Q: What are the target and the starting binder?

A: The target is a methyltransferase FkbM domain-containing protein from Haloferacaceae, possibly just one domain of it: MVPWQTPSKKSAYEQALIRTIRREVKTGDSVTVVGGGNGISSVAAAKQAGPSGTVRVYEGSEERTEIIRNVFDINDVSNRCEISHGVVGPSISVEGNDDMAESIDPRSLAECDILELDCEGSEVTILKEMNIRPRIVIVETHAHFDAPAALVREILNERGYSVTHEAIDDPTRGIKILTAVRK

The starting design is a 73-residue minibinder: QLSDEERRALRRKLKKLIREAAENEDVREEAIDELVELIKNSEDREFLYIIVFAAFHILSPKELREWFLRKLQ

In silico complex, binder last:
Amino acid sequence: MVPWQTPSKKSAYEQALIRTIRREVKTGDSVTVVGGGNGISSVAAAKQAGPSGTVRVYEGSEERTEIIRNVFDINDVSNRCEISHGVVGPSISVEGNDDMAESIDPRSLAECDILELDCEGSEVTILKEMNIRPRIVIVETHAHFDAPAALVREILNERGYSVTHEAIDDPTRGIKILTAVRK
Amino acid sequence: QLSDEERRALRRKLKKLIREAAENEDVREEAIDELVELIKNSEDREFLYIIVFAAFHILSPKELREWFLRKLQ
């Protein structure tokens, strides 16, 4: 018995996101991840980009940054991955604990080849306010937050991106992965 | 609660066992059994579970991940 709560179908966890990362990340890419999760997609990005690639993760939860750091170490990608304890865009008080997290203006994001967004509602604000134009934007959309797939798709089109792929990651929670390519 | 030194030692042990389980069929089952015991005996089970799960998710075939999950149950 697993002594803690985990998502159902644990072996299938984030499979659509991982497949998207493996399809879109090229050797040498710089990848920015907003919303670090458990670090799995970031490790996949680092491995796909190879030794000449880089990954930068923004994560608002101090506890999550410690988890991600350990996941990076165990997967031998720490030397090309960095973690910033910070919230990009407006803070979501999900944890009620932003005590040491910095608020990061989306306009200050550094340019990158791939931008991955999974930040539970800030995706729309980041997309509207960022000054960068990554080659690829990957967005995990959540039907029950203020970032439904239809709205995200419209904003990406307005910003000069073509949405080329949509995958269902978790149909029971309404989670989809959108892939957008710079026009 | 673990000291910083004890946490570093634990991470080195986890890394070694995960690599043995993923790469060496001769010691795989023993390595997985030890990983399971470490998780089950930890006061921070979710933390260790997530780290080990993430490593297997990336490094190993689906069947090894499923075997590990079954042993945790």

Q: Where do they meet?

A: Binder helix 3 lies across a largely hydrophobic target surface that includes I40, I67, V71 and I74. From helix 1, binder K15 and R19 form salt bridges with target D76. All structures here are modeled, and every effect on binding is a prediction drawn from them. Each trial alters the best binder so far, called the parent.

Q: What does F47L do in helix 3?

A: It is predicted to weaken binding. F47 rests against target I67 and N70, and with leucine no reliable pose emerges. The smaller side chain probably cannot replace the ring's broad surface.

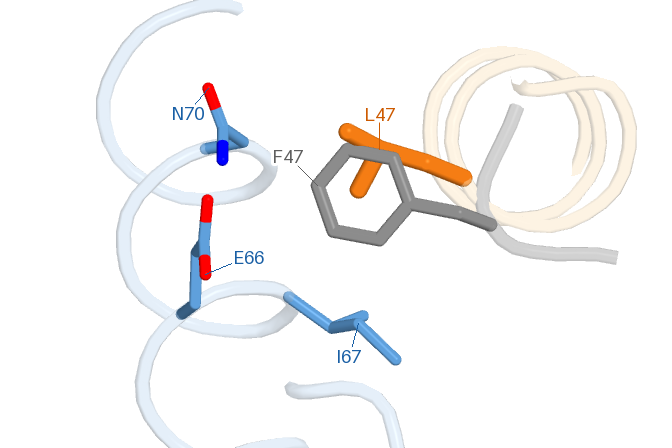
F47L near target E66, I67 and N70, with old side chains gray, new ones orange and target residues blue. Each close-up shows one of several predicted models, with close polar atoms joined by dashes; some don't hold up in repeat predictions, and the text doesn't count them.

Q: And F53R, on the same helix?

A: This is expected to be a weaker binder. F53 contacts target Y13 and I40, whereas the arginine variant has no dependable placement. A flexible, charged group likely suits those greasy neighbors poorly.

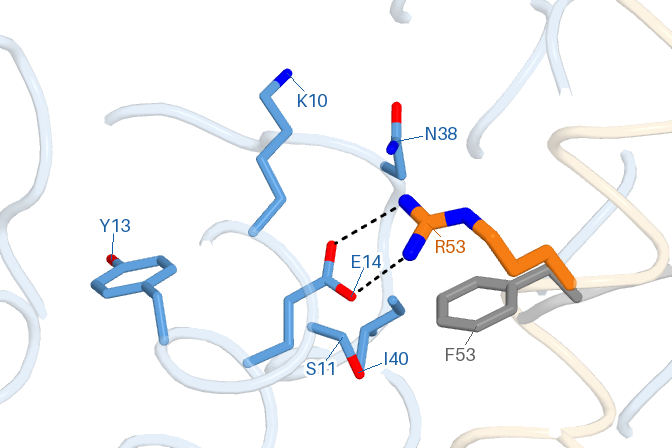
F53R beside target Y13 and I40.

Q: What about A55S?

A: It is predicted to be beneficial and becomes the parent. Like alanine, serine only grazes target I74 and N75, while binder F53 gains contact with target K9. A small hydroxyl may suit the nearby asparagine, though these contacts don't establish why.

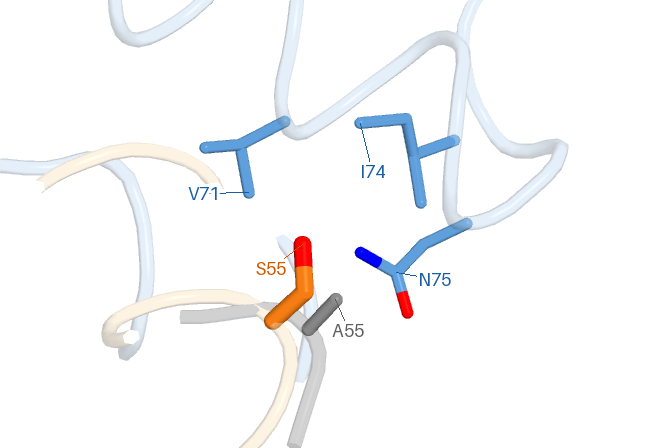
A55S near target V71, I74 and N75.

Q: How does K15R+S55R fare?

A: The pair is predicted to weaken binding sharply. K15 touches target I74 and pairs with D76, but the variant cannot be placed reliably. Since K15R preserves the charge, crowding at 55 is plausible, although neither swap is isolated.

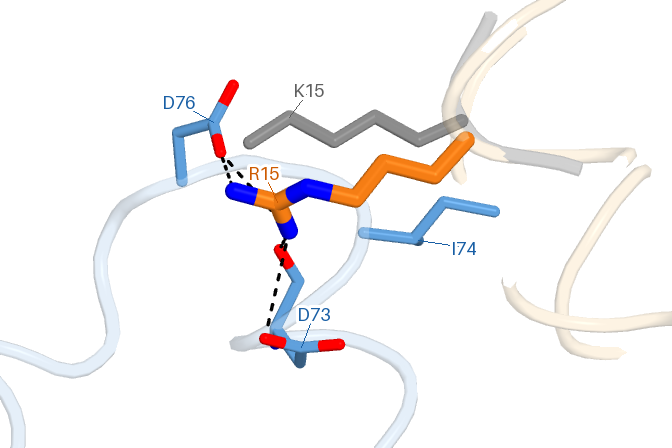
K15R near target D73, I74 and D76.

Q: What happens with F53Y+S55A?

A: The prediction is strongly deleterious, with no trustworthy pose. The parent's F53 lies against target K9. Because S55A merely restores the starting alanine, tyrosine's added hydroxyl is the likely problem.

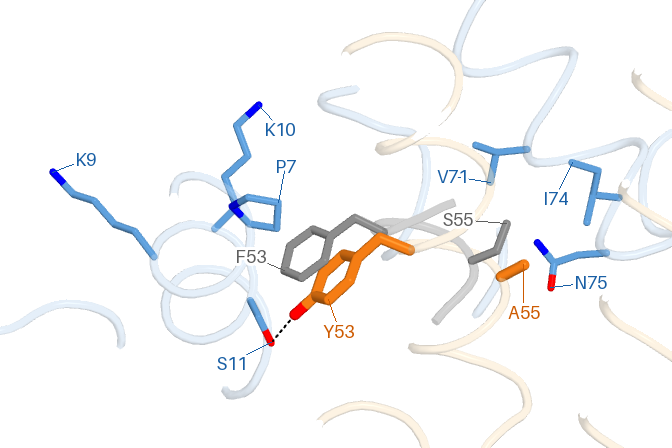
F53Y+S55A with target K9, K10, I74 and N75.

Q: And R45A, early in helix 3?

A: It is predicted to be neutral, so the parent stays. Arginine has no consistent target contact. Alanine meets target W4, but binder F53 loses target K9, so the changes may offset each other.

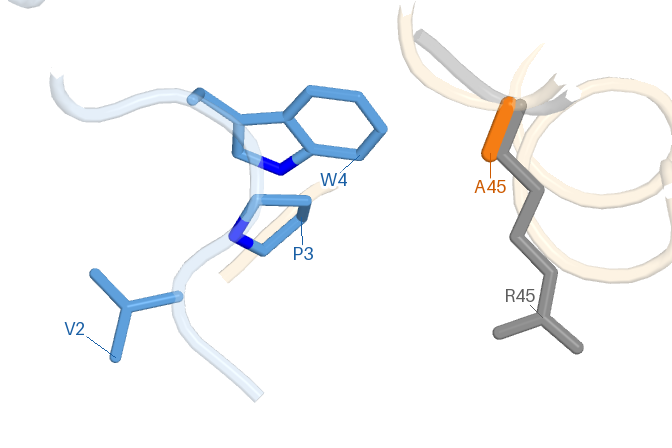
R45A near target V2, P3 and W4.

Q: What does R19Q+I51M do?

A: Predicted binding is essentially unchanged, and neither swap is kept. Glutamine gives up the salt bridge to target D76, while methionine adds target I74 to isoleucine's contact with N70. Binder F47, Y49 and F53 each shed some contact, so extra reach may be balancing losses.

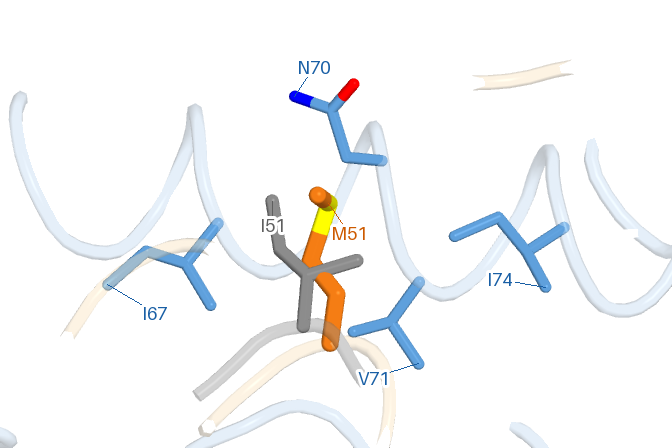
I51M among target I67, N70, V71 and I74.

Q: What about F53H+S55F?

A: This is expected to be a much weaker binder, and its pose is uncertain. Histidine makes the ring facing target K9 more polar, and phenylalanine adds bulk beside target I74 and N75. Either could be responsible.

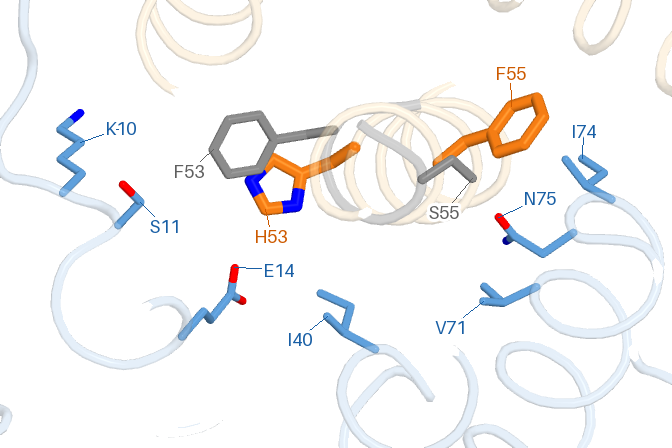
F53H+S55F with target K10, I40, I74 and N75.

Q: How does L38I+I58V fare?

A: The pair is predicted to strengthen binding and becomes the parent. Position 38, in helix 2, stays off the target. V58 retains isoleucine's contacts with target I40, V43 and K47, and its backbone gains a hydrogen bond to target R22. The shorter side chain may let helix 3 settle better, but L38I could also contribute.

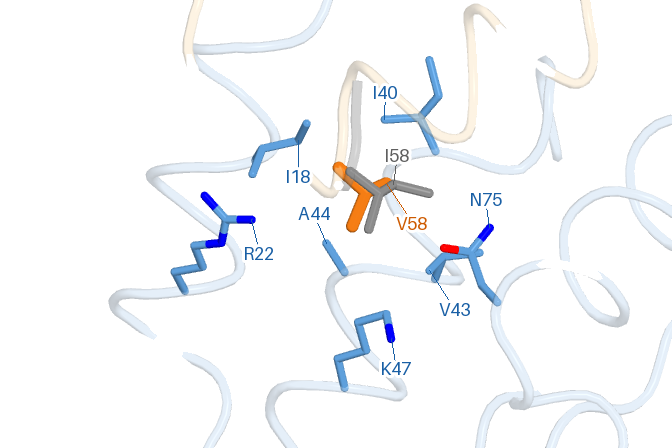
I58V near target R22, I40, V43 and K47.

Q: And Y49E+E66G?

A: Together they are predicted to be deleterious. Position 49 trades target P3 for W4, position 66 loses target S11, and binder V58 loses target K47. Glycine may also loosen helix 4, though the swaps' effects cannot be separated.

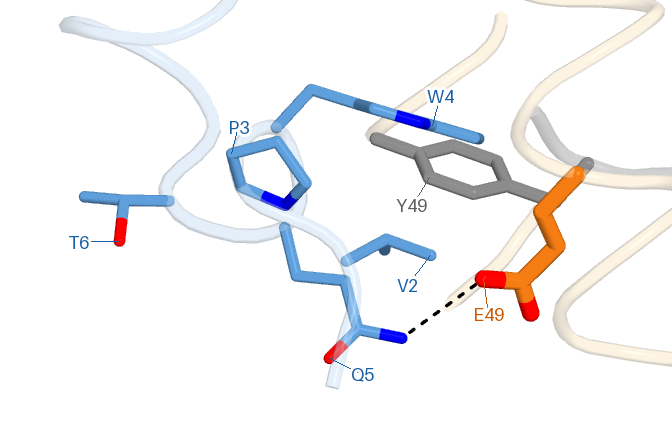
Y49E near target P3 and W4.

Q: What happens with I51L+R65K?

A: A weaker binder is expected. Leucine keeps target N70 and V71 and adds I74, while binder Y49 shifts from target P3 to W4. In helix 4, lysine still touches target S11 but lacks arginine's hydrogen bond to its backbone. That loss may matter, as may leucine's different branching.

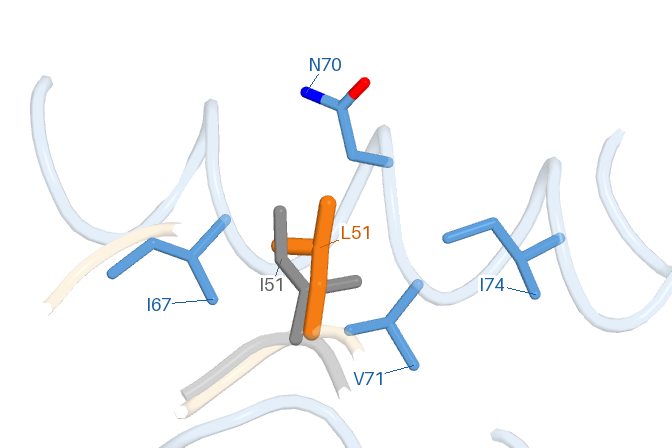
I51L among target I67, N70, V71 and I74.

Q: What about A54S+S55D?

A: These swaps are predicted to weaken binding greatly, leaving no credible pose. In this parent, A54 nestles against target I40 and V71, and S55 hydrogen bonds to target N75. Burying a hydroxyl at 54 or a charge at 55 could be costly.

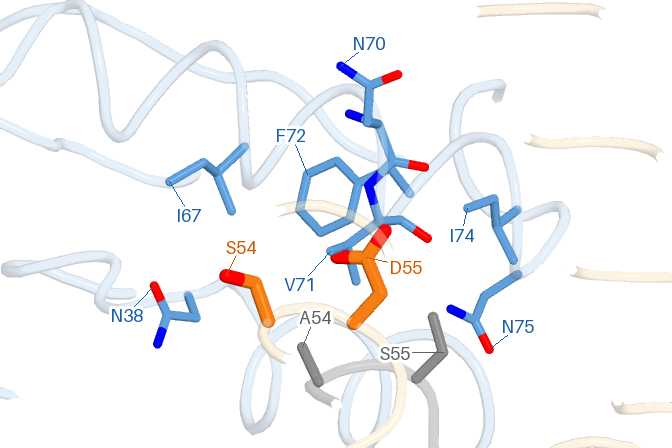
A54S+S55D overlaid on the parent's pose, near target V71, I74 and N75.

Q: What does E46R+H57K do?

A: The predicted effect is neutral, and the parent remains. Position 46 exchanges target M1 for P3 and a salt bridge with target E63. K57 still touches target I40 but loses histidine's hydrogen bonds with target K10, S11 and Q15, and binder R65 loses its bond to target S11. The new charge pair may compensate.

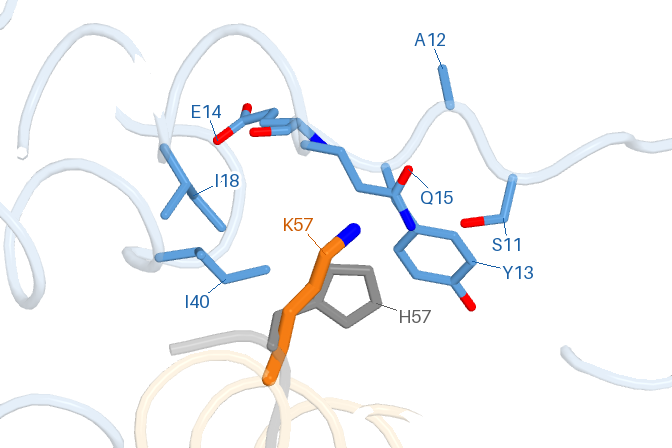
H57K near target S11, Y13, Q15 and I40.

Q: And I39V+E46F?

A: Binding is predicted to weaken. Position 39, in helix 2, has no lasting target contact either way. Position 46 moves from target M1 to P3, and binder Y49 gains target W4. These contacts don't explain the decline.

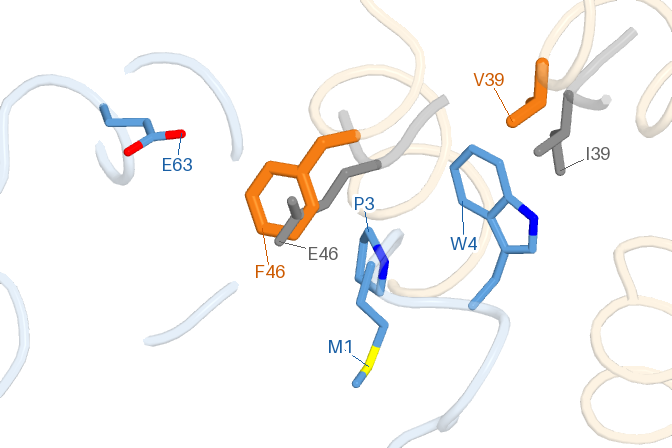
I39V+E46F with target M1, P3, W4 and E63.

Q: How does I18Y+I51L fare?

A: It is expected to be a far weaker binder. I18, in helix 1, touches target I74, and I51 meets target N70 and V71, but the variant has no reliable arrangement. I51L allowed a pose alongside R65K, so tyrosine's bulk is the likelier cause.

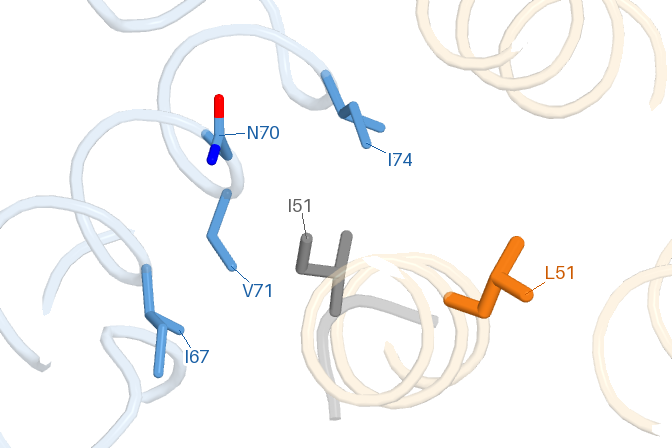
I51L beside target I67, N70, V71 and I74.

Q: What happens with L59N+L72M?

A: The pair is predicted to strengthen binding and is kept. L59, at the end of helix 3, only brushes target K47 and N75, whereas asparagine hydrogen bonds to both. In helix 4, position 72 loses a faint contact with target W4. Binder Y49 also loses target P3, and V58 loses target K47. Matching an amide to polar neighbors plausibly explains the gain, though L59N is not tested alone.

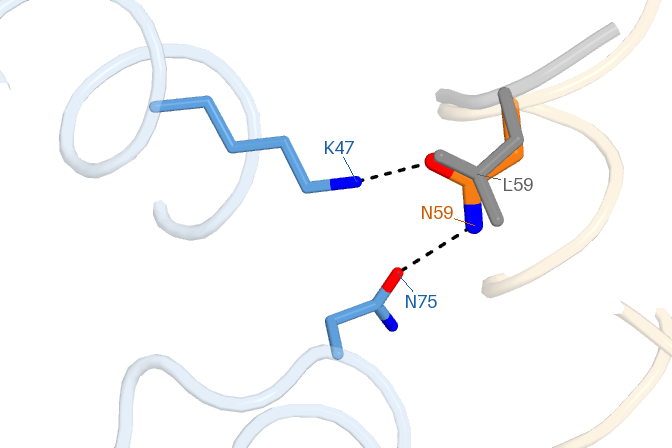
L59N beside target K47 and N75.

Q: Which design is best overall?

A: The one carrying L38I+A55S+I58V+L59N+L72M, which is expected to be a much stronger binder than the start and has a confidently modeled interface: QLSDEERRALRRKLKKLIREAAENEDVREEAIDELVEIIKNSEDREFLYIIVFASFHVNSPKELREWFLRKMQ

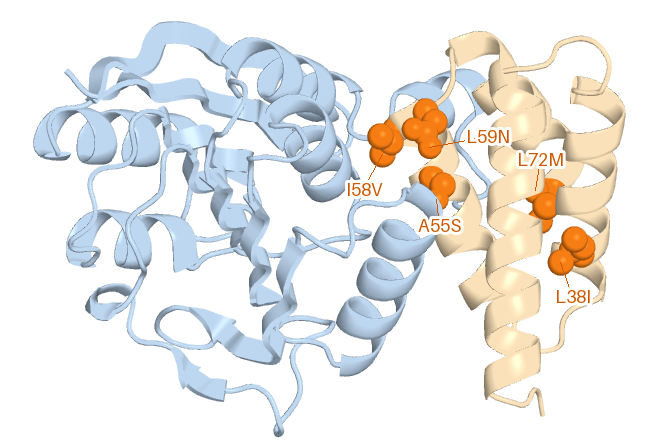
The final complex, with the target pale blue, the binder pale orange and side chains that differ from the start as orange spheres.

Q: What does this target want from a binder?

A: The predictions favor a hydrophobic face on helix 3, with phenylalanine at 47 against target I67 and N70, and at 53 against target Y13. Binder I50, I51, A54 and V58 cover target I40, V43, I67 and V71. Beside that face, they favor compact hydrogen-bonding side chains, with S55 meeting target N75 and N59 meeting target K47 and N75.

On the flanks, the best model uses binder H57, R65 and E66 to hydrogen bond around target S11. Binder R11, K15 and R19 pair with target D73 and D76, although the bonds from R19 and H57 can be lost in paired swaps at little predicted net cost.

The predictions argue against leucine at 47 and against more polar replacements at 53. From paired swaps alone, they also discourage bulk or charge at 55, polarity at 54 and a large ring at 18. Extra contact with target W4 brings no evident advantage.